# Designing a minibinder for a protein-tyrosine-phosphatase

The surface this binder covers on its target, a protein-tyrosine-phosphatase, is made largely of loops, with aromatic and aliphatic side chains set among charged ones. The binder has 79 residues and meets the surface mainly through its third helix and the preceding loop.

Target sequence: MFSFFKKNTGIRDVEWLGVDMHTHLLPGIDDGAKNVADTVGLIKGLKELGFSQFFCTPHIFTELYPNTAETIDAALTITTTALTKAGVQVKIDAAAEYMVDETFKPATNLLSLPGRHVLIEMSYLSEMPAIEQVIFDLQIMGHKVILAHPERYGYYHKKPDRYLRLKDMGVLFQLNLLSLSGYYGKEIKQVAGYLLQKKFYDFAGTDLHHHQHLDELRRMVRSGSLHQTIGNYPFKNKALI

Starting binder: MRLKASEFVDAFEDFAEENGYDDEDVDENLADILFKFLEYLKEQNDGEEFTAEPVRTDSEDEDDGRPLSTEDLYLLLKR

Predicted structure:
Amino acid sequence: MFSFFKKNTGIRDVEWLGVDMHTHLLPGIDDGAKNVADTVGLIKGLKELGFSQFFCTPHIFTELYPNTAETIDAALTITTTALTKAGVQVKIDAAAEYMVDETFKPATNLLSLPGRHVLIEMSYLSEMPAIEQVIFDLQIMGHKVILAHPERYGYYHKKPDRYLRLKDMGVLFQLNLLSLSGYYGKEIKQVAGYLLQKKFYDFAGTDLHHHQHLDELRRMVRSGSLHQTIGNYPFKNKALI
Amino acid sequence: MRLKASEFVDAFEDFAEENGYDDEDVDENLADILFKFLEYLKEQNDGEEFTAEPVRTDSEDEDDGRPLSTEDLYLLLKR
Repeated sequence: MFSFFKKNTGIRDVEWLGVDMHTHLLPGIDDGAKNVADTVGLIKGLKELGFSQFFCTPHIFTELYPNTAETIDAALTITTTALTKAGVQVKIDAAAEYMVDETFKPATNLLSLPGRHVLIEMSYLSEMPAIEQVIFDLQIMGHKVILAHPERYGYYHKKPDRYLRLKDMGVLFQLNLLSLSGYYGKEIKQVAGYLLQKKFYDFAGTDLHHHQHLDELRRMVRSGSLHQTIGNYPFKNKALI
Repeated sequence: MRLKASEFVDAFEDFAEENGYDDEDVDENLADILFKFLEYLKEQNDGEEFTAEPVRTDSEDEDDGRPLSTEDLYLLLKR
């Protein structure tokens, strides 16, 4: 559908977005960056594309990734020390990406992005049956709930009314940028396009874990196609700073 | 290496049996055993990452799948 908008605009950076609000850059605490050298390399690559501020959102999932404010703060300190030593000037903070499964417990003191924004995800295998109750409980506690990459939940793809329902509940949506290239497959790419057309997204993020993600993102940015597709979309990323 | 979700479950069950983990061991230590299994699979693939894909009911072309995350694999095994 957007092929007639695919002329080269000359904008081949992400300065227009500026803030990456969903990353797995902290070393050794989840399935993202393996060590601090990986962390620094990924951050340098993202900065070269035009990001100036990052929120690291490592997984919190009780048995698998039992991260705490303490483990995350320790990894962030290692990261900021290494960035300073390498002469890399960026603003970097941490929050979390919470897996909402049956073990998740809503709380007032969850690790969140500025403005009490809590980033959550579900399994890609099936919808969490109590997801609406969890969202409601978080909202009563004063959280603004961001659902990560709603385009990637295959169980919603034949149920577009579920997206509308979540938006009607006040859920904010975060686009995974790599969905737009087809990195996660054609169906996810099509759903991302649909959600953009509906104006359902509020934020965009890379969900970056490793160099293969960075390479694909760089290709999208340097071709000019990323800005051509979404550069004028009113993402709220910069409002987080 | 690419595994369908059902192949992953079967391979995990074989791994657990071969290493002497009974059902109670798996139930109580699933995360630890899963990480050991993922390292085992990595070793079998010459140190390279594997992918697991969901089982689909229709024919699919090469562009339609995405790898299951480690969280998804954990939940798949826990059922």

Every structure here, and every gain, loss or draw, is computed rather than measured. Each mutant is built on the running best and compared with it, beginning with the starting binder. Replacements always refer to binder residues.

## D72S

Problem: Does D72S confer improved recognition of the target?

Solution: No; predicted recognition is about the same. In helix 3, D72 hydrogen-bonds to target S123 and the Y124 backbone, and lies against Y124 and L125. Serine instead hydrogen-bonds to target E63 and touches L64. The binder adopts a different pose, so the draw does not show that aspartate is dispensable in the original one.

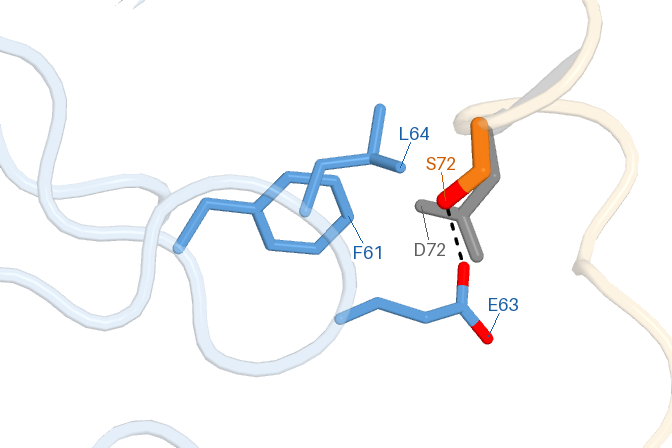
D72S near target F61, E63 and L64, with the old binder laid onto the new pose, the old side chain gray, the new one orange and target residues blue. Only one of the repeated predictions is pictured each time, with dashes for its possible hydrogen bonds; the description keeps to bonds found in a majority of the models.

## F35Y/D61V/L68N/S69N

Problem: Does F35Y/D61V/L68N/S69N undermine what the running best already does well?

Solution: Yes, it is predicted to, and the mutant cannot be placed reliably. F35, in helix 2, rests on target L64, and loop residue L68 on target L125; binder D61 and S69 have no consistent partners. Making both greasy contacts more polar may hurt, but the four replacements cannot be separated.

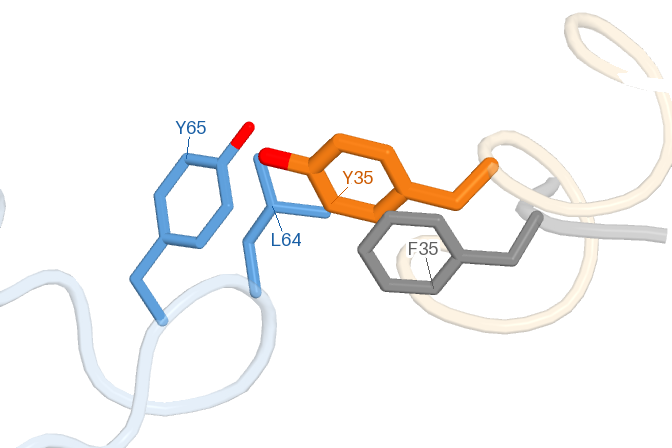
F35Y laid onto the earlier pose, beside target L64 and Y65.

## D63F

Problem: What's the verdict on D63F?

Solution: Neutral, with predicted binding essentially unchanged. This loop residue gives up a salt bridge to target K186 and finds a hydrophobic contact with target L125. One may offset the other.

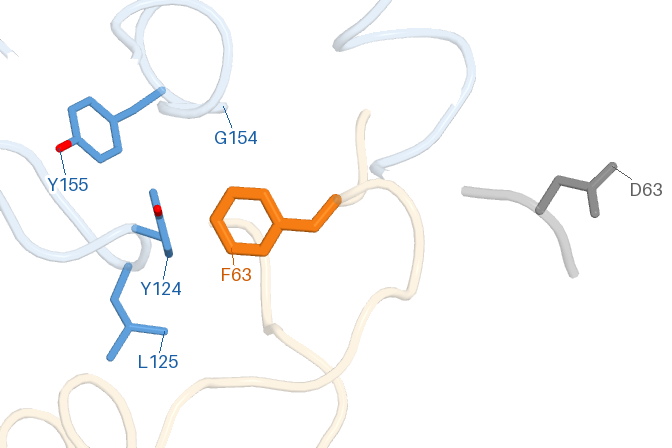
D63F with target Y124, L125, G154 and Y155, the old binder laid onto the new pose.

## S69F

Problem: Does S69F do anything to binding at all?

Solution: Yes, it weakens predicted binding and leaves the pose uncertain. S69, just before helix 3, has no regular target contact, so a lost interaction does not explain this. The ring may be too bulky here.

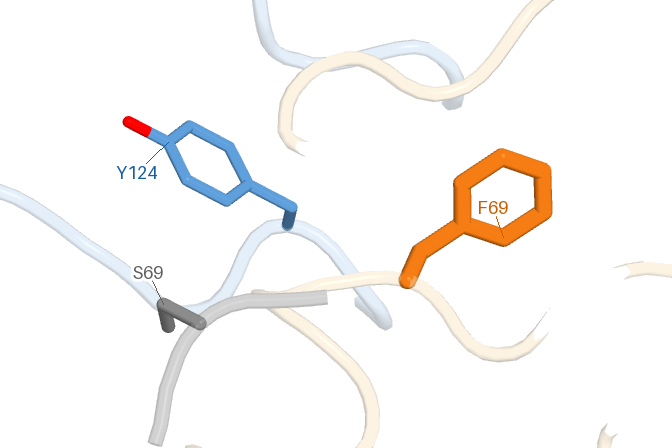
S69F laid onto the earlier pose, beside target Y124.

## D64L

Problem: With D64L, would the complex be more or less stable?

Solution: About equally stable, in the model. The loop aspartate only grazes target G185, and leucine finds no lasting partner. Added hydrophobicity apparently offers little without a surface to cover.

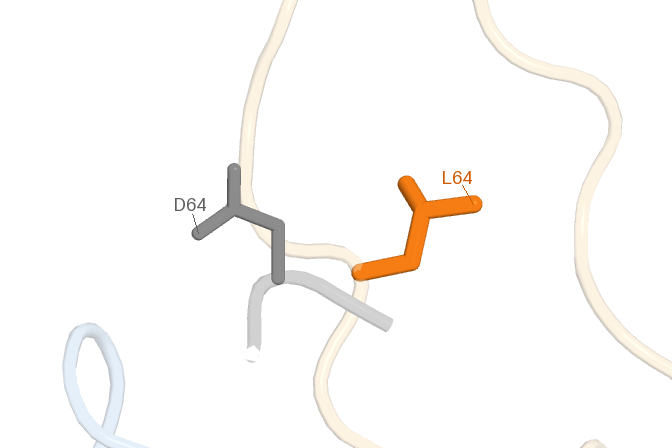
D64L, the old binder laid onto the new pose, with no target residue close enough to draw.

## Y74W

Problem: Is Y74W a stronger binder, a weaker binder, or no change?

Solution: A weaker binder, by prediction. Y74, in helix 3, lies against target F61 and E63 and hydrogen-bonds to E63. Tryptophan yields no dependable pose, perhaps because its larger ring system fits poorly.

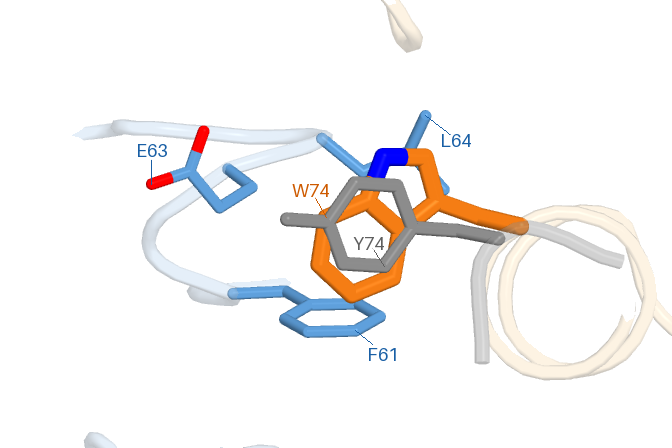
Y74W with target F61, E63 and L64.

## L68M/S69I/L76W/K78H

Problem: Does L68M/S69I/L76W/K78H improve recognition of the target?

Solution: No, modelled recognition worsens, and no placement is convincing. Binder L68 and L76 both touch target L125, while K78, past helix 3, brushes target E63 and E102. Reshaping the leucines, enlarging S69 or removing a positive charge near glutamates could each contribute.

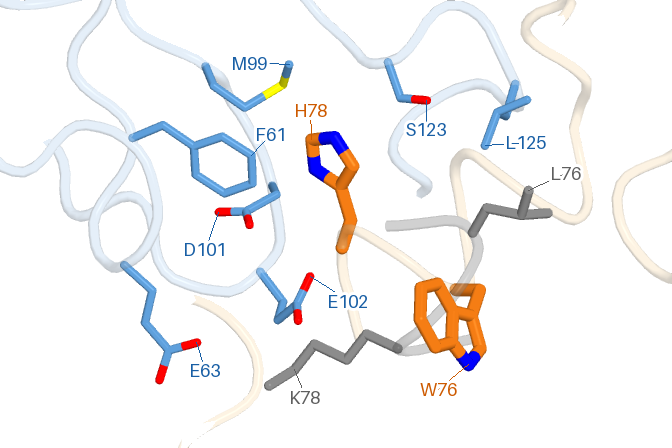
K78H and L76W laid onto the earlier pose, with target residues including F61, E63, E102 and L125.

## L68F

Problem: Does L68F undermine the running best?

Solution: Yes, the prediction is worse, with no trustworthy pose. Phenylalanine is hydrophobic like the leucine it replaces against target L125, which suggests that shape matters here as well as greasiness.

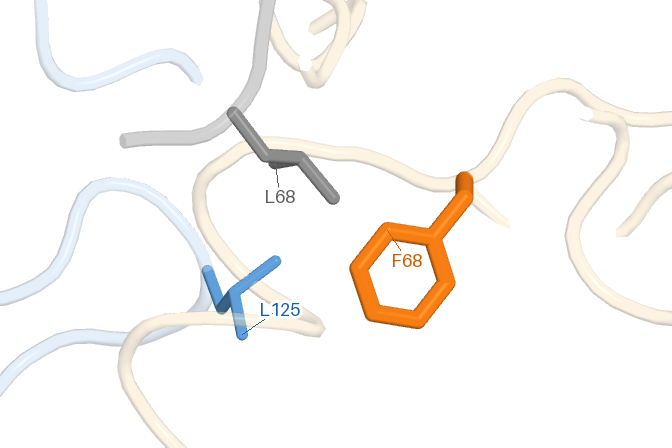
L68F laid onto the earlier pose, beside target L125.

## F35E/R66I/T70V/E71L

Problem: What's the verdict on F35E/R66I/T70V/E71L?

Solution: Unfavourable, with weaker predicted binding and an unresolved pose. In the running best, F35 and T70 touch target L64, and R66 touches target Y184. E71, in helix 3, hydrogen-bonds to target H59 amid F61, L64, Y65 and M99. Leucine removes its likely repulsion from target D31 and E121 but cannot make that bond. No single replacement can be blamed.

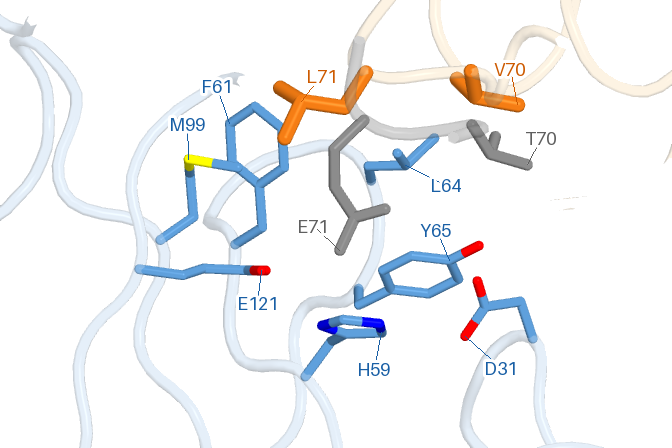
E71L and T70V laid onto the earlier pose, with target residues including D31, H59, F61 and E121.

## Y74D

Problem: Does Y74D affect binding at all?

Solution: Yes, computed binding weakens, and the binder's position becomes unclear. Aspartate removes the ring that meets target F61 and would put negative charge near target E63. Together with Y74W, this suggests a preference for a single aromatic ring.

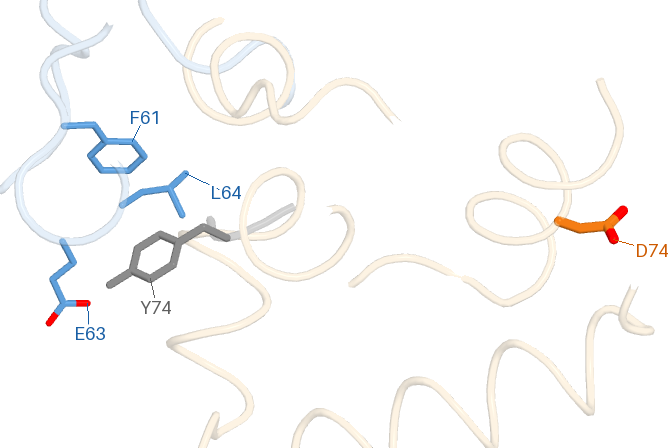
Y74D laid onto the earlier pose, with target F61, E63 and L64.

## T70L

Problem: Would T70L make the complex more or less stable?

Solution: Less stable, as modelled, and without a reliable pose. T70 sits at the start of helix 3 against target L64. Leucine might seem a natural partner, but its extra bulk or missing hydroxyl may disturb the fit.

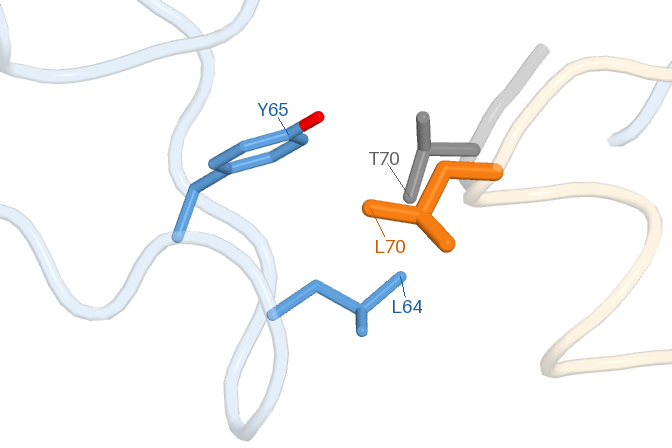
T70L with target L64 and Y65.

## R56Y/D64N/G65A/R66I

Problem: Which bin takes R56Y/D64N/G65A/R66I: stronger binder, weaker binder, or no change?

Solution: Stronger binder, by a large predicted margin; it becomes the running best. Among these loop residues, position 66 changes partners most clearly, from target Y184 to G154 and I188, a nonpolar patch that plausibly suits isoleucine. Position 56 still lacks a consistent contact, N64 grazes target E187 instead of G185, and position 65 still skims Y184.

Elsewhere, binder F35 gains target Y65, and binder A52 touches H210 and makes a backbone hydrogen bond to Q212. The T70 contact with target L64, the Y74 hydrogen bond to target E63 and the L75 contact with target S123 disappear. R66I cannot take sole credit: it is never tested alone and also appears in a weaker mutant.

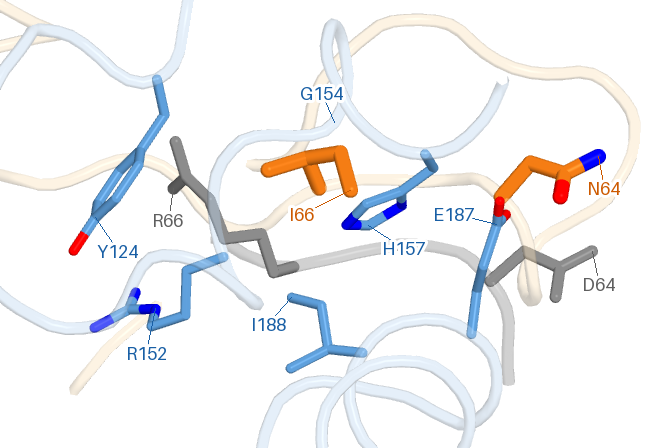
R66I and D64N with target residues including G154, E187 and I188, the old binder laid onto the new pose.

## P54Q

Problem: Does P54Q confer improved recognition of the target?

Solution: Yes, predicted recognition improves, and P54Q joins the running best. The contacts do not explain why. Neither residue engages the target consistently, while binder A52 loses its new contacts and binder D63 stops resting against target K186. Removing proline may let the loop settle differently.

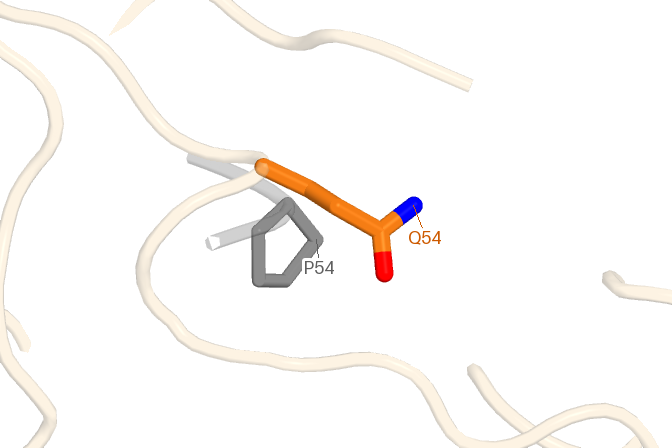
P54Q, with no target residue close enough to draw.

## D72L

Problem: Does D72L undermine what the running best does well?

Solution: Yes, severely, according to the prediction, and no credible pose remains. Leucine's side chain cannot reproduce the hydrogen bonds to target S123 and the Y124 backbone. The earlier serine stays polar and finds another partner in another pose, so this position seems to need hydrogen bonding.

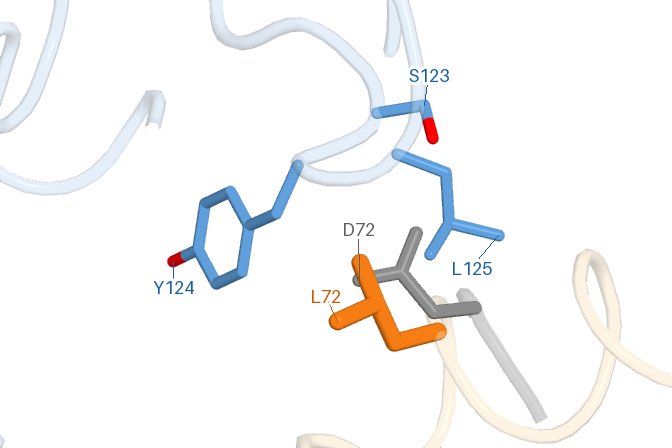
D72L with target S123, Y124 and L125.

## E49M

Problem: What's the verdict on E49M?

Solution: Neutral; expected binding hardly changes. The loop glutamate forms a salt bridge with target K34, whereas methionine leans on target H210. As with D63F, a loop salt bridge appears exchangeable.

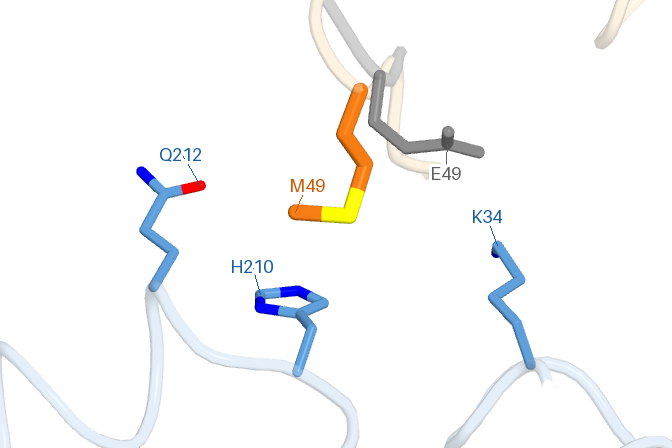
E49M with target K34, H210 and Q212.

## A31L/L34F/F35Y/D72F

Problem: Does A31L/L34F/F35Y/D72F do anything to binding?

Solution: Yes, it greatly weakens predicted binding, leaving the pose in doubt. In helix 2, A31 skims target E63 and L64, L34 skims L64, and F35 covers L64 and Y65; enlarging all three may crowd that loop. D72F also removes the hydrogen-bonding side chain, which could suffice given D72L, though it is not isolated.

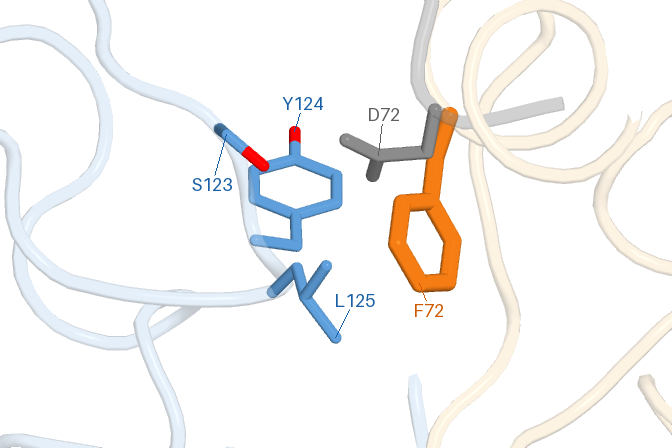
D72F with target S123, Y124 and L125.

## F35I/E53Q/E71D/Y74F

Problem: With F35I/E53Q/E71D/Y74F, would the complex be more or less stable?

Solution: Less stable, in the model. I35 loses hold of target L64 and Y65. Loop residue Q53 keeps target H213 and Y184 but loses Y183, including a hydrogen bond. The shorter D71 no longer reaches target H59 or Y65, yet stays near negatively charged E121. F74 retains tyrosine's contacts with target F61, E63 and L64, so the other three are likelier causes.

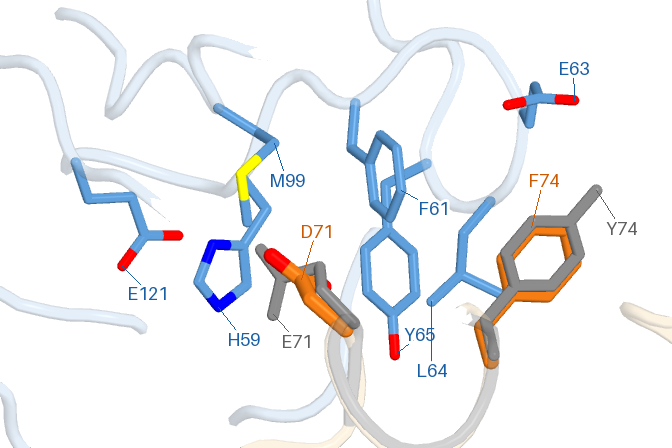
E71D and Y74F with target residues including H59, F61, E63, Y65 and E121.

## What the target wants

The overall best design carries P54Q/R56Y/D64N/G65A/R66I. It is predicted to bind far better than the start, with a confidently modelled interface.

Final binder: MRLKASEFVDAFEDFAEENGYDDEDVDENLADILFKFLEYLKEQNDGEEFTAEQVYTDSEDEDNAIPLSTEDLYLLLKR

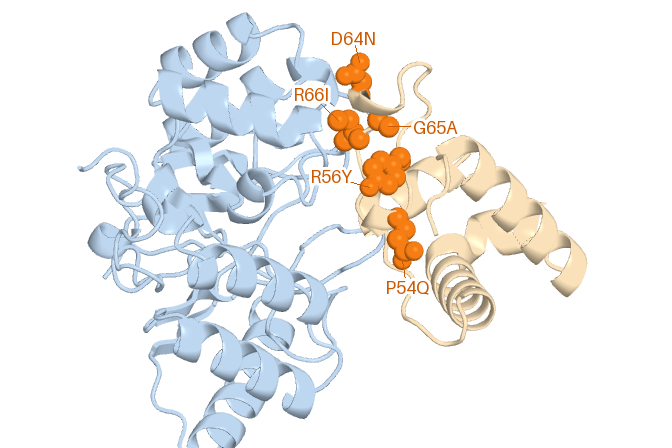
The final complex, with the target pale blue, the binder pale orange and side chains that differ from the start as orange spheres.

The predictions favour keeping helix 3 as the core. Binder position 71 suits a glutamate long enough to reach target H59, and position 72 a hydrogen-bonding side chain, here aspartate against target S123 and Y124. Position 74 suits a single aromatic ring beside target F61, and position 70 a small residue such as threonine, which now hydrogen-bonds to target D31.

Around that core, the favoured design has leucines at 68 and 76 against target L125, L75 against target F61, and F35 over target L64 and Y65. Binder I66 covers target G154 and I188, E53 hydrogen-bonds to Y183 and H213, and K78 pairs with target E63 and E102, though none of these three is tested alone.

The predictions discourage extra bulk at binder positions 68, 69, 70 and 74, negative charge at 74, and hydrophobic residues at 72. The gains come from the loop preceding helix 3, sometimes without any new contact to explain them.